The target was a BrnT family toxin from Alphaproteobacteria: MAFGDRIFEDDDHLLIPSIREVDGEERFKVVGIVEEKLFTGVFVWRGDLPRFISVRRSNKGEERTYRTAG

The starting binder was an antibody Fv: VH: EVQLVESGGDLVKPGGSLKLSCAASGFTFSTMAMSWVRQTPDKRLEWVATIWNDNNFKYYPDTVKGRFTISRDNAKNTLYLQMSSLKSEDTAMYYCTRRNIRFGKGGYAFDYWGQGTSVTVSS VL: NIMMTQSPSSLAVSAGEKVTMNCKSSQSLLQSFFGKNYLAWYQQKPGQSPKLLIYWASTRYSGVPDRFTGSGSGTDFTLTISSVQTEDLAVYYCHQNSNFTYDTFGGGTKLEIK

Predicted complex (target, then binder):
């Protein structure tokens, strides 16, 4: 199991669509807690499975969104 | 309580322009995806635009693409729809609606709708 | 584009009766990674805006009475009202949002109470 998949295990995760400007490929951000820390994964869907491009600690804006999204 | 209040609907002639507004309150506006959905006189619902919360990401169906522009001002908690080159088939009640980006909070469905603002395009 | 077809277009029943209405999509709405069908149902009473009833095909939205049940998976979905109340007079719409970038509604089912 890739580390990024663990972000989806947060039942309160955020899923935010994102597009690369040039190629039009649909990218997504998933924001969620893993081991008491907030992570952001950038991924694309391959079929029904996520393929992560990057996984990093969430920045302050993403943390604020995670706390305040209803 | 969540409130969405649309305004700006009017009677306009074909080829005209109109800007709709939606004032939001009772939730953190900047964290929600916002959409416009219209209901035509035959009571059919048609999605017309979506703007996502933090990257100004916009989507439109082909029926309005190039003629309508969705925008938001997060500091004012306001959603807009700029309509141009209006046609008679754009006649509808226009609803402001939101969807939550949090998993498990409404399945990304439209969980709150405003009362609508009426647009009539007629000669 | 995912097309949504609802049936019947209208029906009339007496209060207390069971009602079933159907929604079909032209493509599967199941996202198998989450195990969720991205299908929603809305109720629109006369003179009101639509209200969310059901999401993920079968999950009742907050405050929705137990008599409303959503079911189905893939391309075939059903909304059932187990014992219709007079306040259930409305048009019911299904909606797909499986790709987040394009939303499609069914044509609606009008429920009347005799």

Antibody residues are marked HC (heavy chain) or LC (light chain) and numbered sequentially along each chain; unmarked residues belong to the target. Every structure and binding outcome here was computed, and none came from an experiment.

The site centered on the target strand running from Leu14 to Ile19. CDR-H3 paired with the backbone of His13 and Leu15, while CDR-H2 covered Pro17 to Ile19. CDR-L1 met Phe8, Trp45 and Asp48, and CDR-H1 lay against the helix bearing Thr65 and Thr68.

The first step, HC T31S + HC G104R + LC F33Y + LC S98R, was predicted to be beneficial and became the current lead. Two positions without lasting contacts now formed salt bridges, HC Arg104 with Asp12 and LC Arg98 with Asp48. HC Ser31 and LC Tyr33 kept their predecessors' packing and added hydrogen bonds to Thr68 and Asp5, respectively. Matching the target's acidic groups plausibly helped, although this step could not separate the four edits.

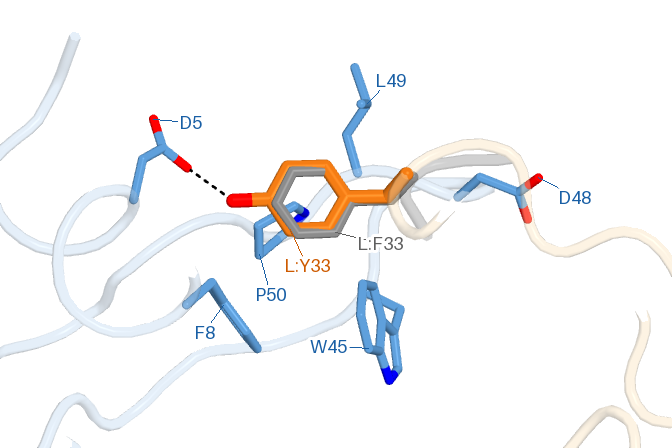
LC F33Y is shown near Asp5, Phe8, Trp45 and Pro50, with the old side chain gray, the new one orange and target residues blue. In every panel, a dashed line is a polar contact in that particular model; the description keeps to bonds found in a majority of the models.

HC R104H + HC K105N was predicted to be neutral and was not kept. HC His104 gave up the Asp12 salt bridge but still bonded to the Asp11 backbone, while HC Asn105 stayed against Gly70 and hydrogen-bonded to its backbone. Polar contacts apparently could stand in for these two positive charges.

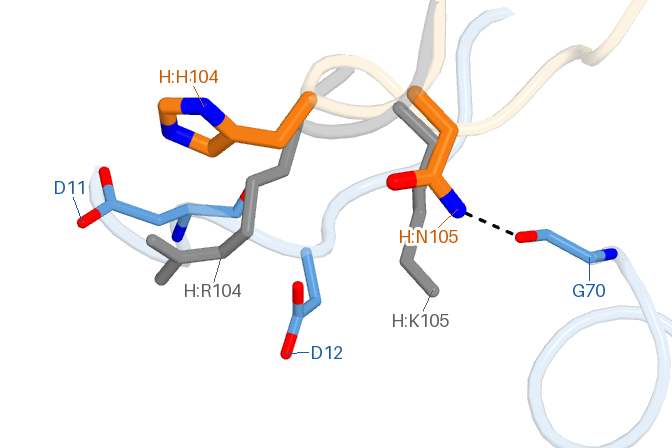
HC R104H + HC K105N is shown with Asp11, Asp12 and Gly70.

With HC N53S + HC F103V + LC F34T + LC T101Y, predicted binding hardly moved, so the current lead stayed. HC Ser53 lost only marginal contacts, and HC Val103 preserved the backbone bond to His13. LC Thr34 no longer reached Trp45, whereas the larger LC Tyr101 spread over Pro17, Glu26 and Phe28. Gains and losses may have canceled.

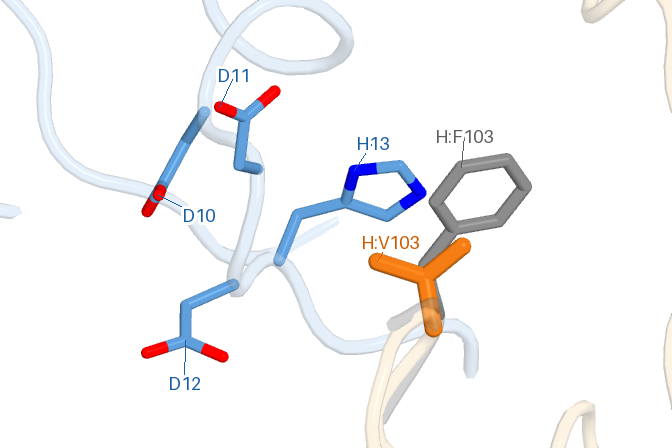
HC F103V is shown beside Asp11, Asp12 and His13.

The next step, LC S32Y + LC F34Y, was also predicted to be neutral and was set aside. The hydroxyl of LC Tyr34 allowed a new hydrogen bond to His13, but LC Tyr32 lost the serine's side-chain bond to Asp48, perhaps an even trade.

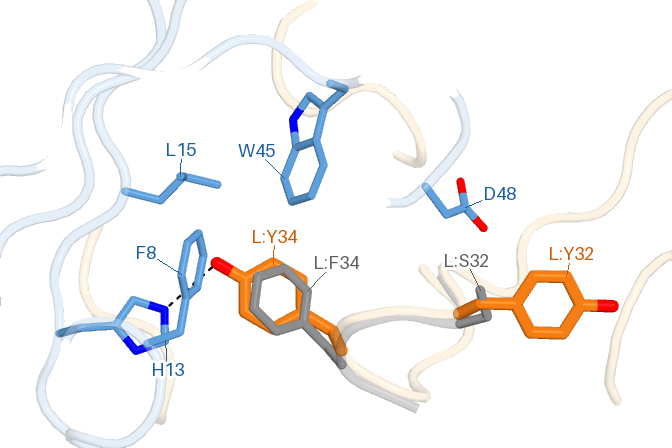
LC S32Y + LC F34Y is shown with Phe8, His13, Trp45 and Asp48.

LC T101Q left the complex's predicted stability about the same and was not adopted. The longer glutamine turned a glancing contact with Glu26 into a hydrogen bond. Such bonds often yield little, because both partners must give up bonds to water.

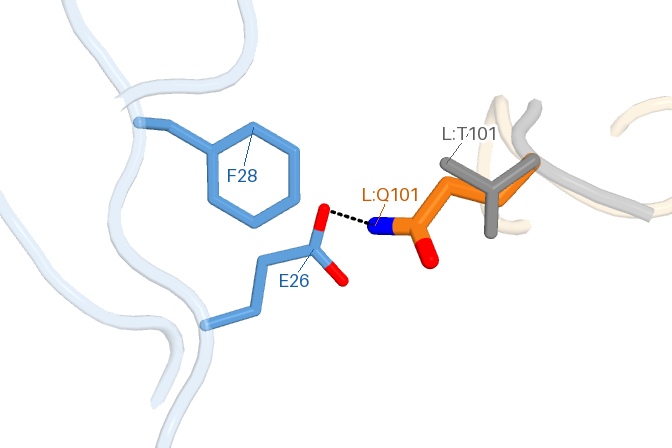
LC T101Q is shown near Glu26 and Phe28.

LC L30W made no appreciable difference to predicted binding and was dropped. Tryptophan, like leucine, only grazed Asp48, so its large ring found no additional target surface to cover.

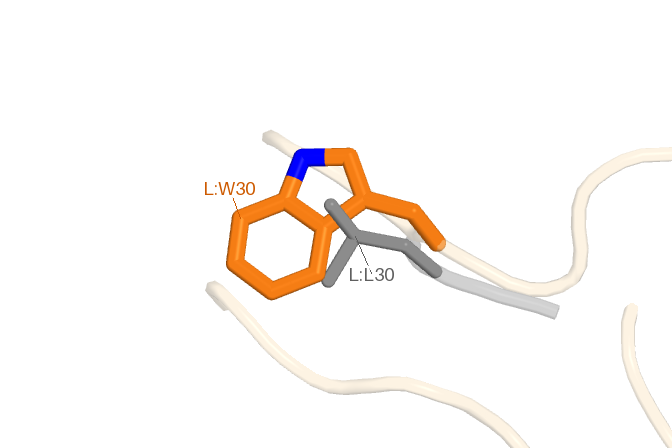
LC L30W is shown with no target residue close enough to draw.

HC Y59F + HC R102S was predicted to be neutral, leaving the current lead in place. Without its hydroxyl, HC Phe59 lost the bond to Glu26. HC Ser102 still bonded to the Asp12 backbone but could not match the arginine's reach to Tyr66 and Ala69. A new bond from HC Trp52 to the Leu15 backbone may have compensated, though the contacts did not fully explain this tolerance.

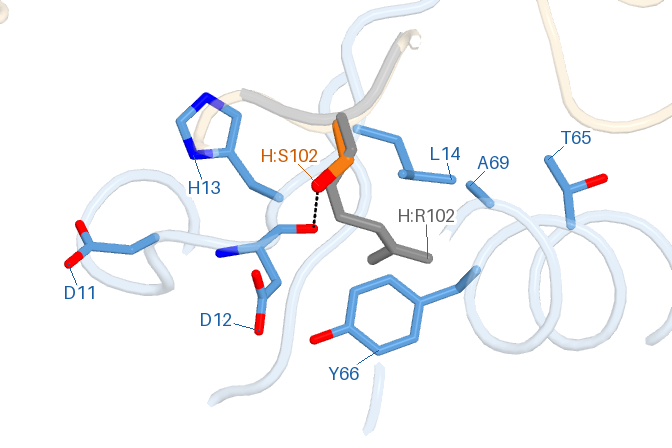
HC R102S is shown with Asp12, Leu14, Tyr66 and Ala69.

The LC Q31H variant was predicted to bind more tightly and became the current lead. Glutamine had touched Asp48 and hydrogen-bonded to its backbone; histidine gave up that bond and rested against both Trp45 and Asp48. A flat ring probably suited the neighboring tryptophan better than a flexible amide did.

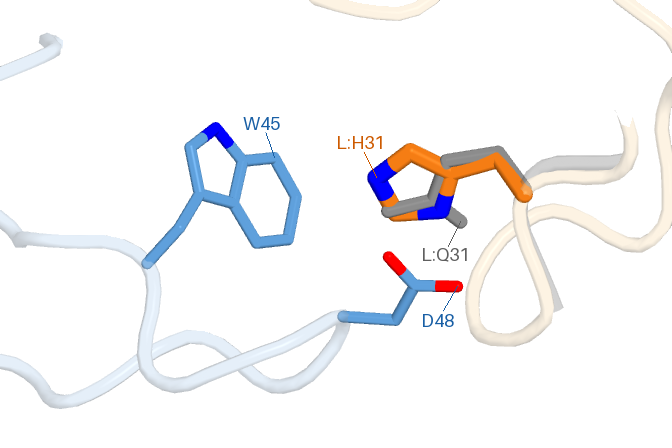
LC Q31H is shown beside Trp45 and Asp48.

HC T28P + HC I101T + HC F103Y + LC Y33S was predicted to be strongly deleterious and was rejected. The antibody could not be placed reliably on the target, so its new contacts were unknown. Previously, HC Thr28 had touched Thr68, HC Ile101 had covered Leu14 and Ile16, HC Phe103 had met Asp11 and His13, and LC Tyr33 had lain against Phe8, Trp45 and Pro50. Shrinking the side chains at two hydrophobic patches was a plausible cause, but no single edit could be blamed.

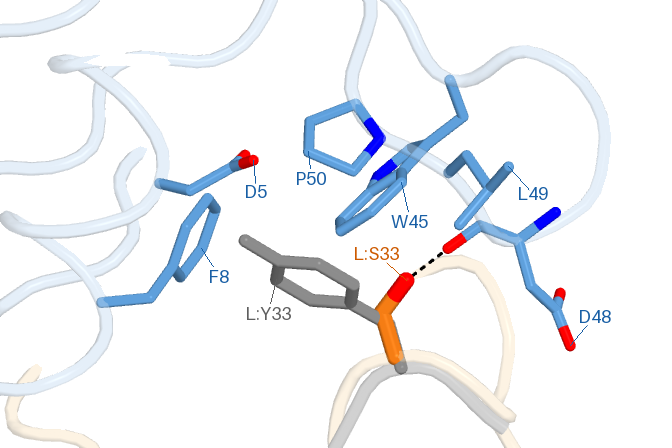
LC Y33S is shown with Asp5, Phe8, Trp45 and Pro50.

LC R98N was predicted to destabilize the complex, so the arginine stayed. The shorter, uncharged asparagine lost the Asp48 salt bridge and found no other lasting partner, suggesting that this charge pair contributed in the current lead.

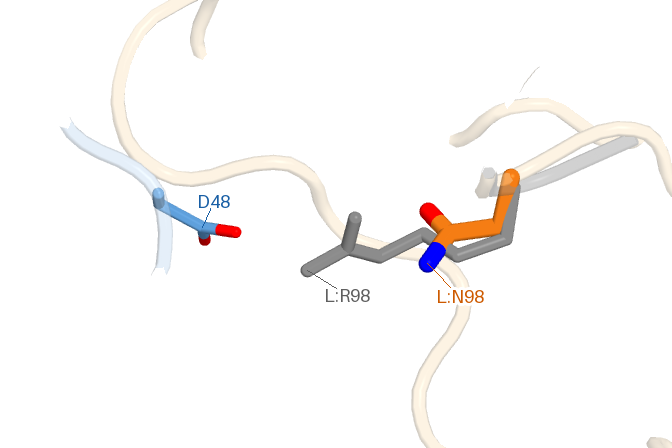
LC R98N is shown near Asp48.

For HC F57N + LC Y33F, the prediction was neutral, and neither edit was kept. HC Asn57 remained against Ser18 and added a bond to the Pro17 backbone. LC Phe33 lost the Asp5 hydrogen bond but still covered Phe8, Trp45 and Pro50, hinting that the ring mattered more than its hydroxyl.

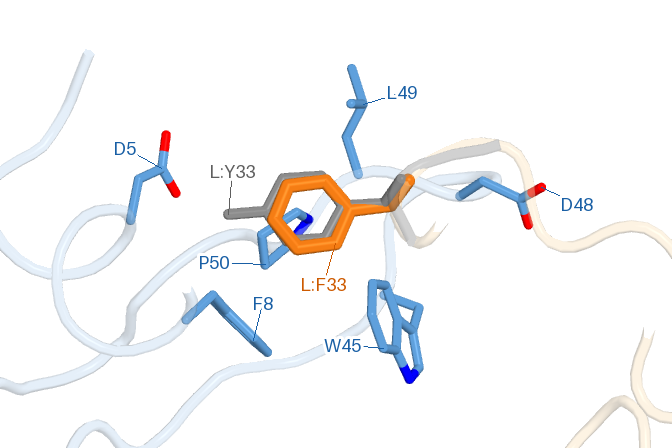
LC Y33F is shown among Asp5, Phe8, Trp45 and Pro50.

HC Y59N + HC N100S + LC F34Y + LC R98T was predicted to bind about as tightly as the current lead and did not replace it. HC Asn59 withdrew from Pro17 to Ile19, HC Ser100 lost a bond to Gly70, and LC Thr98 lost the Asp48 salt bridge. LC Tyr34 again bonded to His13, possibly offsetting these losses. The salt bridge thus appeared dispensable in some combinations.

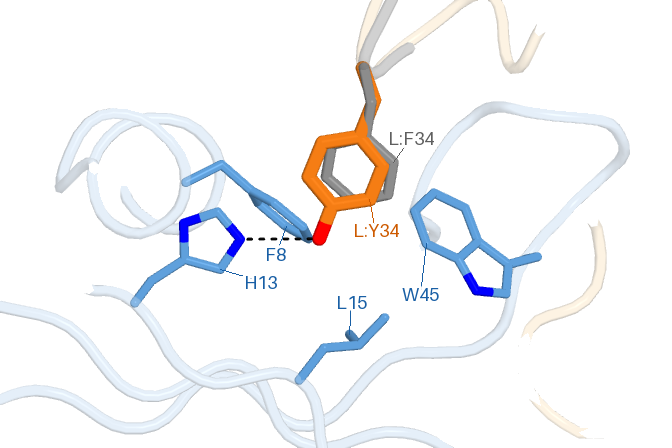
LC F34Y is shown with Phe8, His13, Leu15 and Trp45.

The HC W52L variant was predicted to bind far more weakly and was discarded. Leucine still touched Pro17 and even added Ile16, so the local contacts did not explain the drop. Elsewhere, HC Asn100 lost its bond to Gly70, and HC Arg104 lost its backbone bond to Asp11 while switching its salt bridge from Asp12 to Asp11. The broad indole may have helped hold CDR-H3 in position.

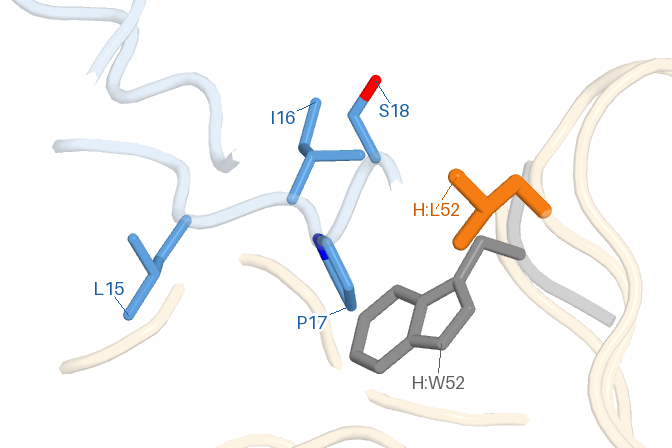
HC W52L is shown along Leu15, Ile16, Pro17 and Ser18.

HC N100L had an essentially neutral predicted effect and was not carried forward. Leucine could not reproduce the asparagine's hydrogen bond to the Gly70 backbone, and HC Lys105 lost its bond there too. Holding the target's last residue seemed to matter little.

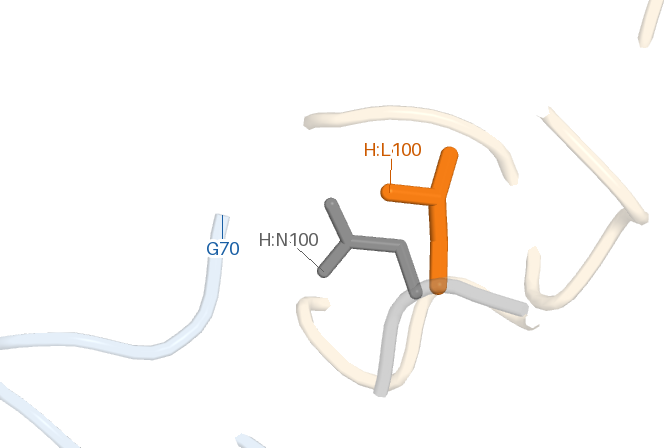
HC N100L is shown near Gly70.

HC S31L was predicted to destabilize the complex severely, and the serine was retained. Leucine still touched Thr65 and Thr68 but lost the Thr68 hydrogen bond and the contact with Ala69, while HC Thr28 also came away from the helix. Both serine and the original threonine had reached all three residues, so this spot probably favored a small polar side chain.

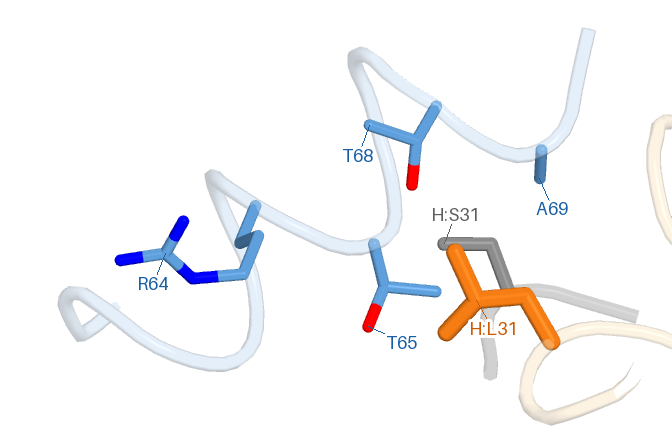
HC S31L is shown beside Thr65, Thr68 and Ala69.

HC F57S + LC F34Y was predicted to stabilize the complex, and both edits entered the current lead. Where phenylalanine had touched only Ser18, HC Ser57 also reached Ile19 and bonded to its backbone. Nearby, HC Asp54 gained a salt bridge to Lys29 and HC Asn55 a bond to Ser18, as though CDR-H2 had settled closer. LC Tyr34 kept Phe8 and Trp45 and traded contact with Leu15 for the His13 bond. It had previously appeared in neutral combinations, so the gain may have come from the serine or from the pair.

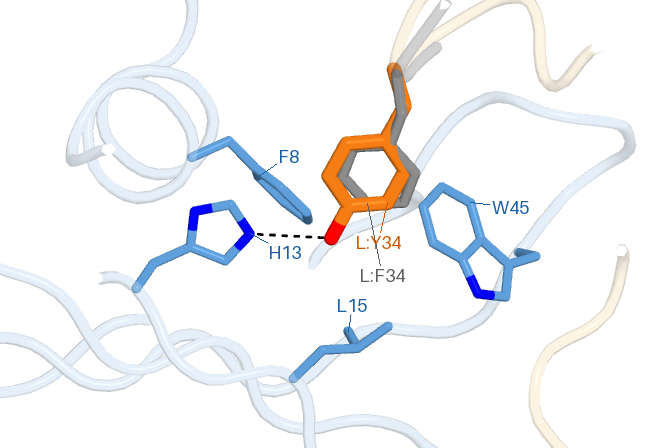
LC F34Y is shown among Phe8, His13, Leu15 and Trp45.

HC R102P + LC S32T was predicted to be deleterious and was rejected. LC Thr32 preserved the serine's bonds to Asp48, but HC Pro102 lost the bonds to the backbones of Asp12, Tyr66 and Ala69. Serine at this HC position had kept the Asp12 bond in a neutral step, so losing that bond, or proline's constraint on the loop, was a likelier cause than losing the charge.

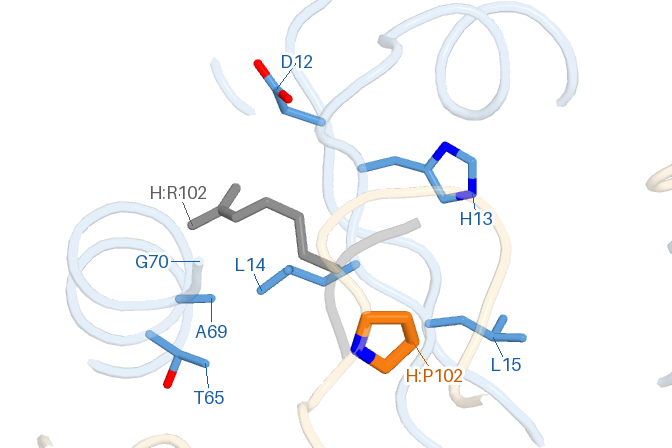
HC R102P is shown with Asp12, His13, Leu14 and Ala69.

The best design overall carried HC T31S + HC F57S + HC G104R + LC Q31H + LC F33Y + LC F34Y + LC S98R. Its interface was modeled with confidence, and it was predicted to bind far more tightly than the starting antibody.

Its sequence was: VH: EVQLVESGGDLVKPGGSLKLSCAASGFTFSSMAMSWVRQTPDKRLEWVATIWNDNNSKYYPDTVKGRFTISRDNAKNTLYLQMSSLKSEDTAMYYCTRRNIRFRKGGYAFDYWGQGTSVTVSS VL: NIMMTQSPSSLAVSAGEKVTMNCKSSQSLLHSYYGKNYLAWYQQKPGQSPKLLIYWASTRYSGVPDRFTGSGSGTDFTLTISSVQTEDLAVYYCHQNRNFTYDTFGGGTKLEIK

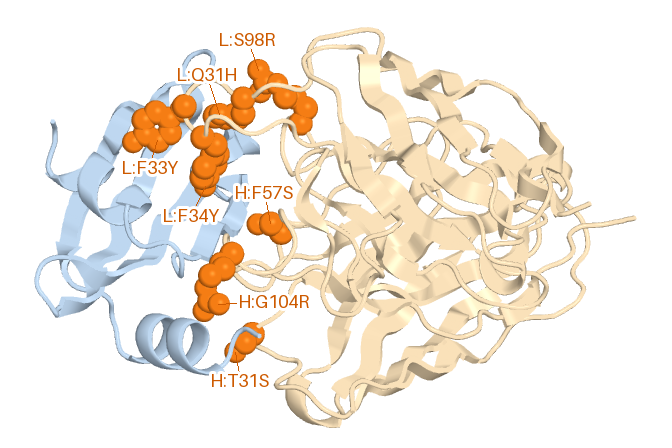
The final complex is shown with the target pale blue, the antibody pale orange and side chains that differ from the start as orange spheres.

For this target, the predictions favored a CDR-H3 paired with the backbone at Asp11, His13 and Leu15, with hydrophobic HC Ile101 over Leu14 and Ile16, and the large ring of HC Trp52 on Pro17. They favored rings at LC positions 31, 33 and 34 around Phe8 and Trp45, and a long positive side chain at LC position 98 facing Asp48. Small hydroxyl-bearing residues suited HC position 31 against the helix and, at least alongside LC Tyr34, HC position 57 against the strand.

The predictions argued against leucine at HC positions 31 and 52 and, less certainly, against proline at HC position 102 or shrinking HC Ile101 and LC Tyr33 together. Extra bulk at LC position 30 and individual hydrogen bonds to Glu26 or Gly70 offered little predicted benefit.